Client: The target is a muconolactone Delta-isomerase family protein from Actinomycetes.

Target sequence: MEFLVRLETQLPATMSPAERNALLERESAQGRELRRDGVIKAIWRLPGRLANVGIWTVDGAEALHSALASLPAWPWMTVTVTTLAAHPLMSDETQQSSPGARPPAEVPQKSACRILPGQSACCDSR

Starting minibinder: SVYTLTLKRDGDTLVIKAEGPGVTLEIKPDTKDPEEVRKAYEKFKEFFEKNGFPKEFLELIKPFLQ

Modelled complex:
């Protein structure tokens, strides 16, 4: 299951620079673990702030919470979660209970595309 | 349609905001007050059920309130 997750961190002003640096190092280390484990599928920085947006892949909401709560900066995060659904372009196998969706979207369903290999005729003819 | 759940800690208060098509609910329970926590959970449960929110959102809120 995939979630769109936006994280923004606001550390307390009373936190010393050394504490901030140590926290952010631990945050990065945990982020690398989540990437290695396939939990964070993709992630982008939001420029100008201590924030990111990513695609998190976990087995349901409880697993997502556990992964988020594992982040050292968790106490100071604003978390925004959006559920995602499979898009037809990405989930063909799960949407094909029979070959009905196959012919129009793929390979040369038309003979004309086959007689012009290497040409864009298939793209042009739609 | 887009459904979002936002969770922000503000001291002992948890700011919980759920947004969907034409509907919004925001509750700021004091996490040290079990009655406020329970009421917030129940209000979000009712709100999600009435407005077709993903069931995963209530599951996400629950651990924050415990």
């Amino acid at each position: 299951m995939e979630f769109l997750v936006r994280l923004e961190t606001q550390l307390p002003a009373t936190m010393s620079p050394a504490e901030r640096n140590a926290l952010l190092e631990r945050e990065s280390a945990q982020g690398r673990e989540l990437r290695r484990d396939g939990v964070i599928k993709a992630i982008w920085r939001l420029p100008g702030r201590l924030a990111n947006v990513g695609i998190w892949t976990v087995d349901g909401a409880e697993a997502l919470h556990s992964a988020l709560a594992s982040l050292p900066a968790w106490p100071w995060m604003t978390v925004t979660v959006t559920t995602l659904a499979a898009h037809p372009l990405m989930s063909d196998e799960t949407q094909q209970s029979s070959p009905g969706a196959r012919p129009p979207a793929e390979v040369p369903q038309k003979s004309a595309c086959r007689i012009l290999p290497g040409q864009s005729a298939c793209c042009d003819s739609r | 349609s887009v459904y979002t759940l936002t969770l922000k800690r503000d001291g002992d208060t948890l700011v919980i905001k759920a947004e969907g098509p034409g509907v919004t609910l925001e509750i700021k329970p004091d996490t040290k007050d079990p009655e406020e926590v329970r009421k917030a959970y129940e209000k979000f449960k009712e709100f999600f059920e009435k407005n077709g929110f993903p069931k995963e959102f209530l599951e996400l809120i629950k651990p924050f309130l415990q």

Consultant: Every structure and effect discussed here is computed, not measured.

Client: What happens with L to W at binder position 5?

Consultant: It is predicted to diminish binding sharply. L5, in the first strand, makes a backbone hydrogen bond with target V81. W keeps that bond and adds contact with V81, but the binder's second helix loses touch with target M1, F3 and L64. The bulky ring may be displacing that helix.

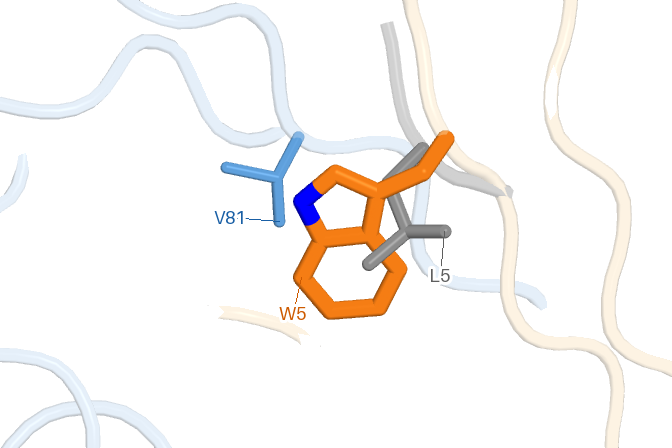
L to W at position 5 beside target V81, with the old side chain gray, the new one orange and target residues blue. In every panel, a dashed line is a polar contact in that particular model; some don't hold up in repeat predictions, and the text doesn't count them.

Client: What about L to Y at position 5, R to K at 9, E to Y at 56 and P to S at 63?

Consultant: This mutant is also predicted to diminish binding sharply. Y5 adds contact with target V81, K9 bonds to the backbone of target M77, Y56 stays against target M1 and F3, and S63 hydrogen-bonds to target H65. These gains do not explain the loss.

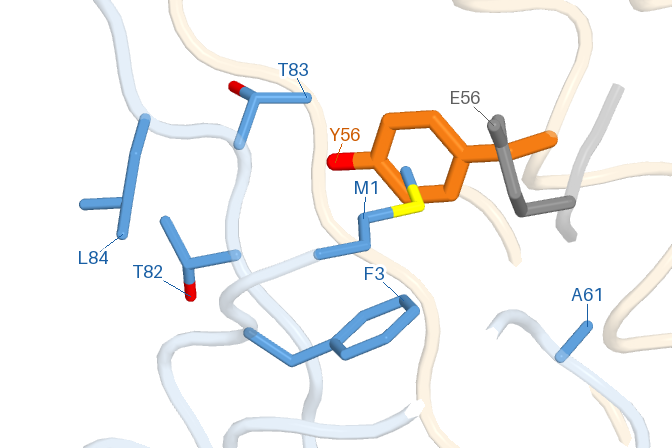
E to Y at position 56, with target M1, F3, A61 and T83.

Client: And L to Y at position 5 alone?

Consultant: That is predicted to diminish binding greatly, so it could account for the previous result. The backbone bond to target V81 survives, but binder L60 shifts from V81 toward target F3, and binder E56 loses F3. As with W, the ring seems to disturb the neighboring helix.

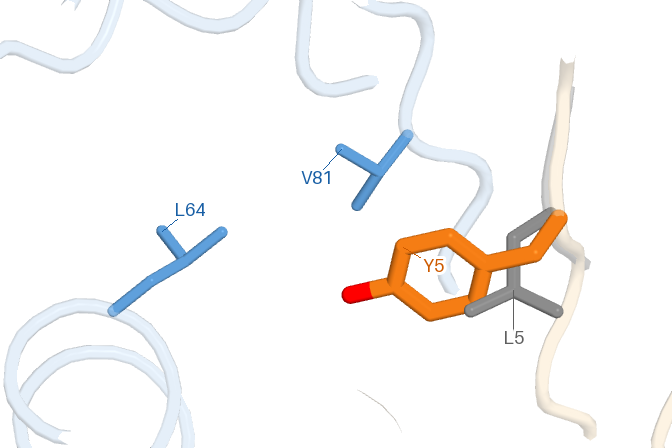
L to Y at position 5, with target L64 and V81.

Client: How about K to L at position 8 with F to G at 64?

Consultant: The pair is predicted to diminish binding severely. L8 rests against target T78 just as K did. G64, however, gives up the ring that lay against target H65 and W74, and binder P63 loses H65 too. The missing side chain is the likelier cause, though it is not isolated.

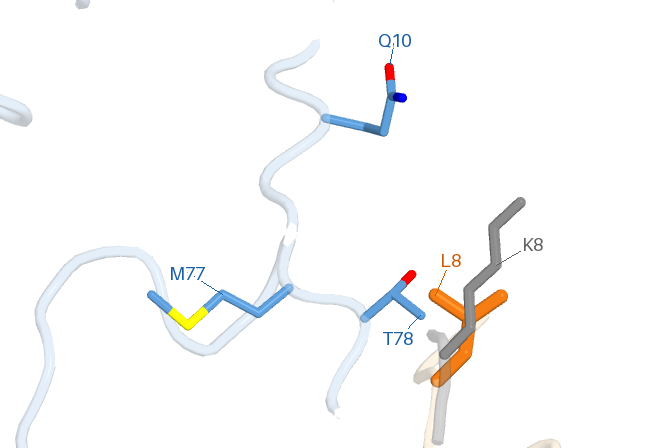
K to L at position 8, with target Q10, M77 and T78.

Client: What does P to E at position 54 do?

Consultant: It is predicted to diminish binding. This loop residue trades packing against target T83 for a hydrogen bond to it, while binder E56 loses target F3 and binder L60 loses target L64. Rigid proline may help position the helix that follows.

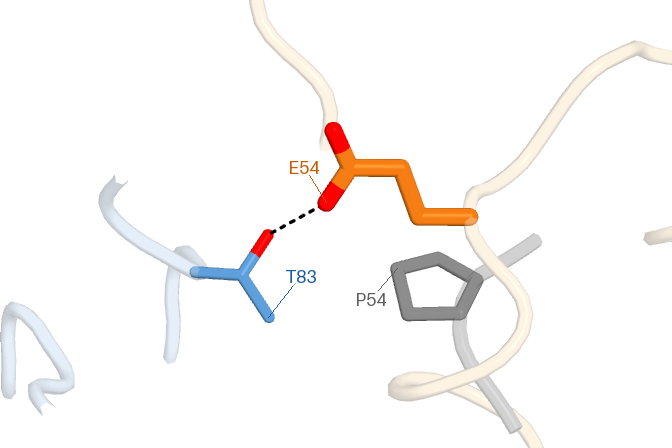
P to E at position 54, with target T83.

Client: Next, R to Q at position 9 with F to L at 57?

Consultant: Together they are predicted to boost binding, and this mutant becomes the current lead. Position 9 moves from target P75 to W74. L57, in the second helix, covers target V81 and T83 as F did, and binder P63 gains target A61 and E62. A smaller residue at 57 may let the helix settle better, but neither replacement is isolated.

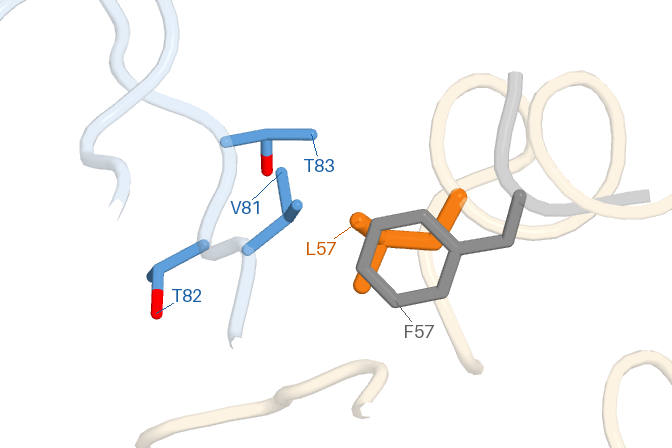
F to L at position 57, with target V81, T82 and T83.

Client: On that lead, what about K to L at position 8 with F to R at 64?

Consultant: Predicted binding is essentially unchanged, so the lead stays. L8 still meets target T78. R64 loses target H65 and L68 but keeps W74 and hydrogen-bonds to the backbone of target M77. Compared with the G64 mutant, this suggests position 64 needs a side chain that reaches W74, not necessarily a ring.

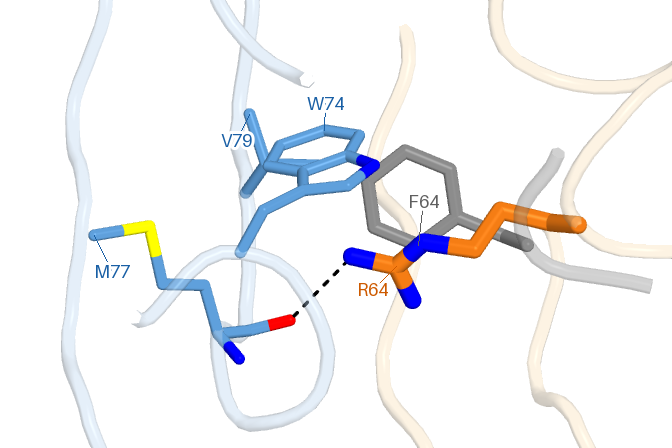
F to R at position 64, with the old binder laid onto the new pose, and target W74, M77 and V79.

Client: And L to M at position 5, L to W at 60, F to Y at 64 and Q to N at 66?

Consultant: This combination is predicted to diminish binding. M5 keeps the backbone bond, Y64 hydrogen-bonds to target H65, and N66 sits clear of the target. W60 leaves target F3 and A61 for H65, L68 and V79, while binder P63 loses target A61 and E62. The large ring may shift the helix, though any of these replacements could contribute.

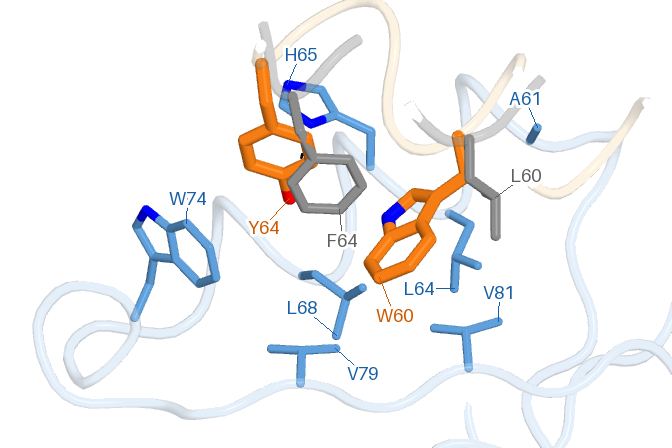
L to W at position 60 and F to Y at 64, with target L64, H65, L68 and W74.

Client: What about P to A at position 63?

Consultant: It is predicted to boost binding, giving a new current lead. A63 keeps target E62 and H65, while giving up A61 and a backbone hydrogen bond to H65. Binder L60 now reaches H65 as well. Alanine suits helices better than proline, which may improve the fit against the target's helix.

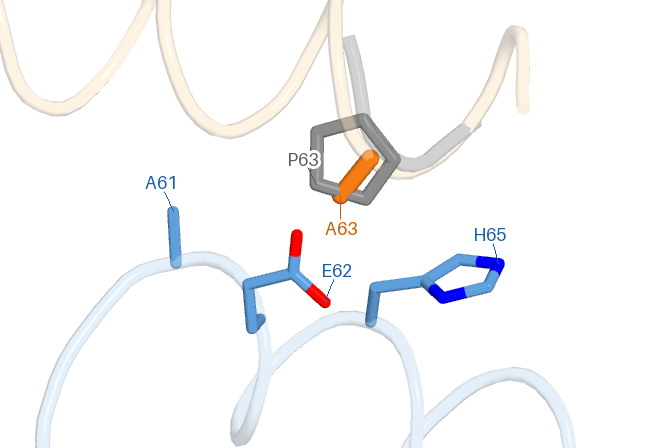
P to A at position 63, with target A61, E62 and H65.

Client: And K to R at position 8?

Consultant: Predicted binding holds steady, and the lead is retained. Both long, positively charged side chains lie against target T78, so little changes.

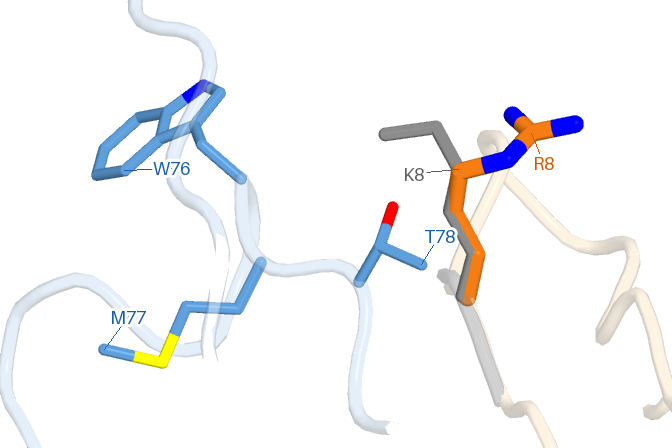
K to R at position 8, with target W76, M77 and T78.

Client: How does T to V at position 6 fare?

Consultant: It makes no real difference to predicted binding and is not kept. This strand position swaps a hydrogen bond to target T80 for nonpolar contact with it. The two side chains are similarly shaped, so the hydroxyl appears dispensable.

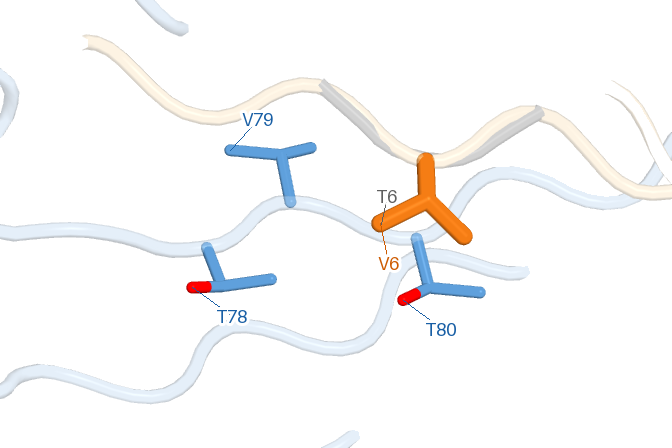
T to V at position 6, with target T78, V79 and T80.

Client: What about V to T at position 2, L to M at 7, L to F at 60 and A to V at 63?

Consultant: The set is predicted to diminish binding. T2 only grazes target T82, as V did. M7 keeps its backbone bond to target V79 and adds packing there. F60 trades target H65 for F3, V63 adds target A61, and binder Q9 loses target W74. Extra bulk on the helix may be unwelcome, but the effects cannot be separated.

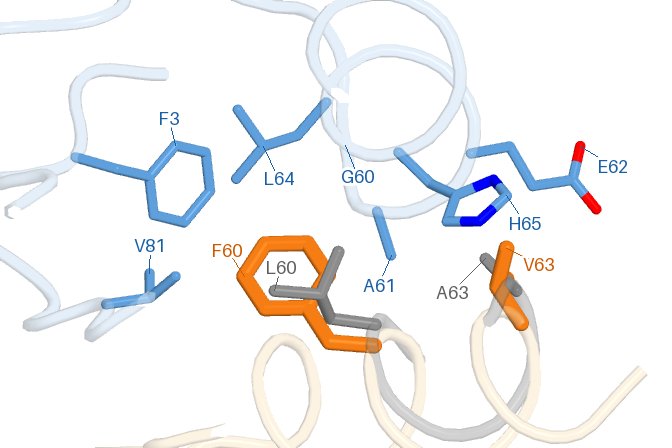
L to F at position 60 and A to V at 63, with target F3, A61, E62 and H65.

Client: And Y to F at position 3, L to F at 5, L to M at 57 and Q to S at 66?

Consultant: This mutant is predicted to diminish binding too. Positions 3 and 66 remain peripheral. F5 presses against target V81, M57 loses V81, and binder L60 loses target H65. That resembles the earlier disturbance from rings at position 5, although F5 is not isolated here.

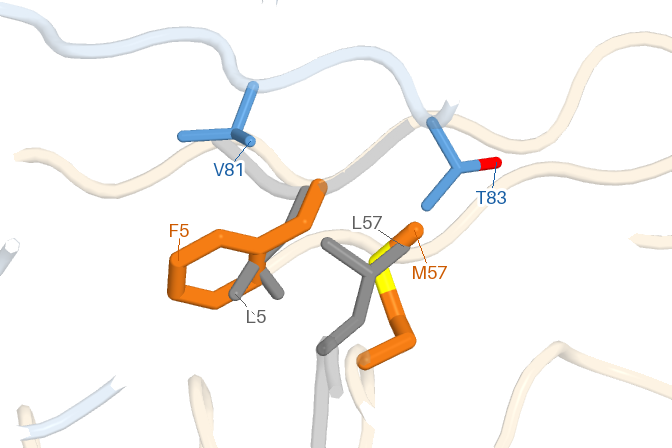
L to F at position 5 and L to M at 57, with target V81 and T83.

Client: What about L to F at position 5 with P to L at 54?

Consultant: These replacements are predicted to diminish binding drastically. F5 keeps the backbone bond and L54 sits more firmly against target T83, but binder L57 and L60 both lose target V81. The helix appears to come away from this hydrophobic spot, and either replacement could be responsible.

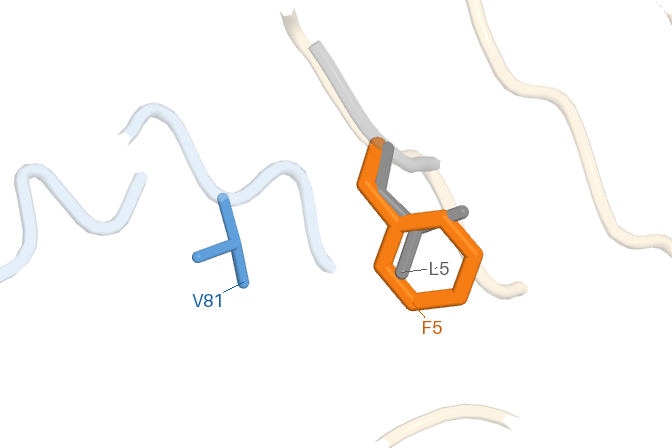
L to F at position 5, with target V81.

Client: And L to K at position 25?

Consultant: Predicted binding stays about level, so it is not adopted. The position lies in the binder's third strand, where neither side chain makes lasting contact with the target.

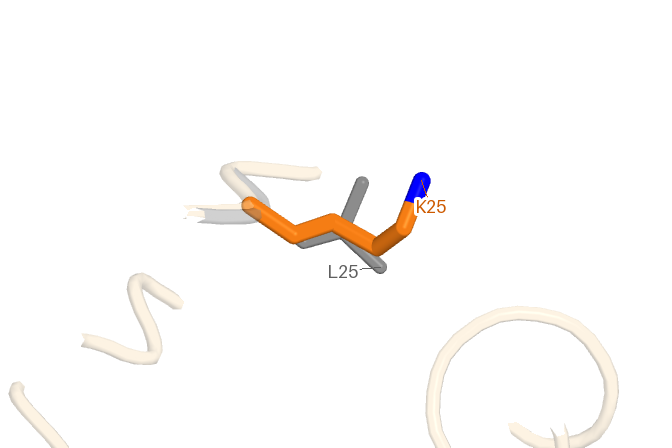
L to K at position 25, with no target residue close enough to draw.

Client: How about Y to P at position 3?

Consultant: The predicted effect is negligible, and the lead stands. Y3, in a loop, only brushes target V81, T82 and T83. Proline still skims V81 and T82, so the aromatic ring seems to contribute little.

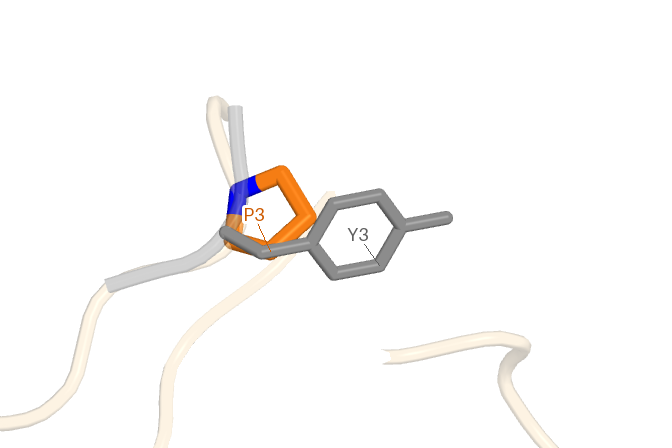
Y to P at position 3, with no target residue close enough to draw.

Client: What about L to I at position 5, E to A at 56, E to D at 59 and L to F at 60?

Consultant: Together they are predicted to diminish binding. I5 keeps the backbone bond, and D59 remains at the fringe of target A61. Short A56 no longer lies against target M1 and F3, while F60 exchanges target A61 and H65 for L68. Weaker coverage along the helix is a plausible cause.

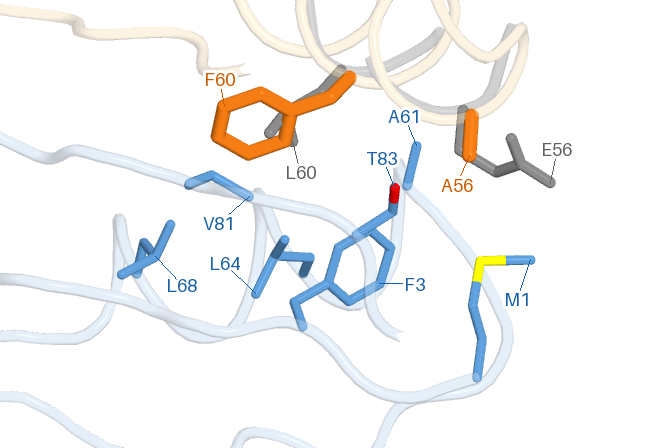
L to F at position 60 and E to A at 56, with target M1, F3, L64 and L68.

Client: And V to T at position 2, Y to P at 3, T to I at 13 and T to R at 31?

Consultant: This mutant is predicted to boost binding and becomes the current lead. T2 now rests against target T82, P3 stays marginal, and I13 and R31 lie away from the target. Binder Q9, L60 and A63 lose target W74, A61 and E62 respectively, so the contacts do not readily explain the gain. P3 alone was neutral, and the other replacements are not isolated.

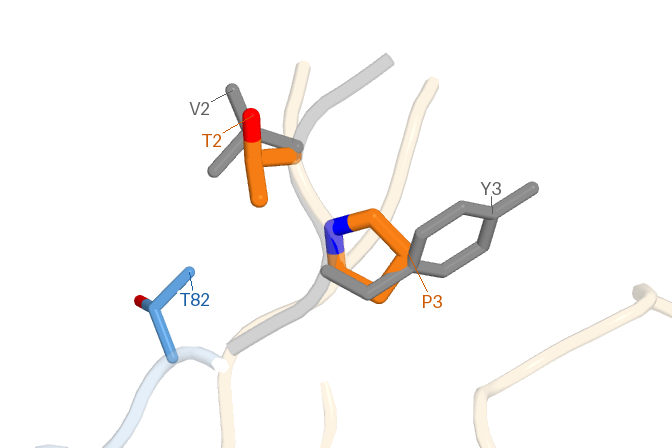
Y to P at position 3 and V to T at 2, with target T82.

Client: Which design is best overall?

Consultant: That last mutant, carrying T2, P3, Q9, I13, R31, L57 and A63. It has a confidently modelled interface and is predicted to bind far better than the starting design.

Final sequence: STPTLTLKQDGDILVIKAEGPGVTLEIKPDRKDPEEVRKAYEKFKEFFEKNGFPKELLELIKAFLQ

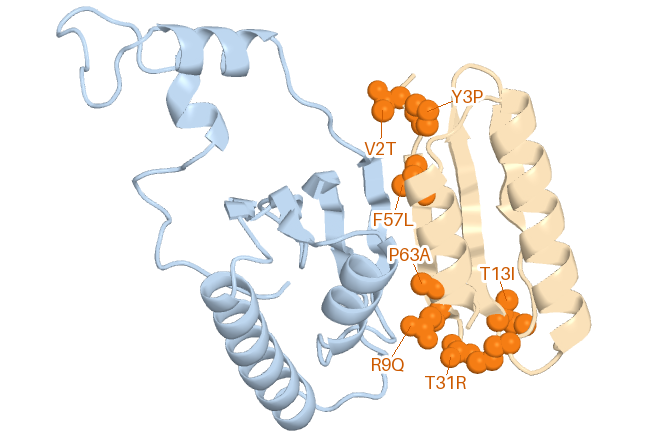
The final complex, with the target pale blue, the binder pale orange and side chains differing from the start as orange spheres.

Client: What does this target want from a binder?

Consultant: The predictions favor a strand paired with the target's strand, with binder L5 and L7 making backbone bonds to target V81 and V79. Leucine is preferred at 5, where every mutant with a replacement fares worse, most clearly with W or Y. Position 6 accepts T or V, and position 8 accepts K or R.

Alongside, they favor proline at 54 leading into a helix that covers the target's hydrophobic surface. Binder E56 reaches target M1 and F3, L57 covers V81 and T83, and L60 covers L64, H65 and V81. Small A63 sits against target H65, and position 64 takes a large side chain, F or possibly R, that reaches target W74.

They argue against rings at 5 and, less certainly because other replacements accompany them, rings at 60 and glycine at 64. Added contacts or hydrogen bonds are no reliable sign of improvement, especially when the helix loses its own.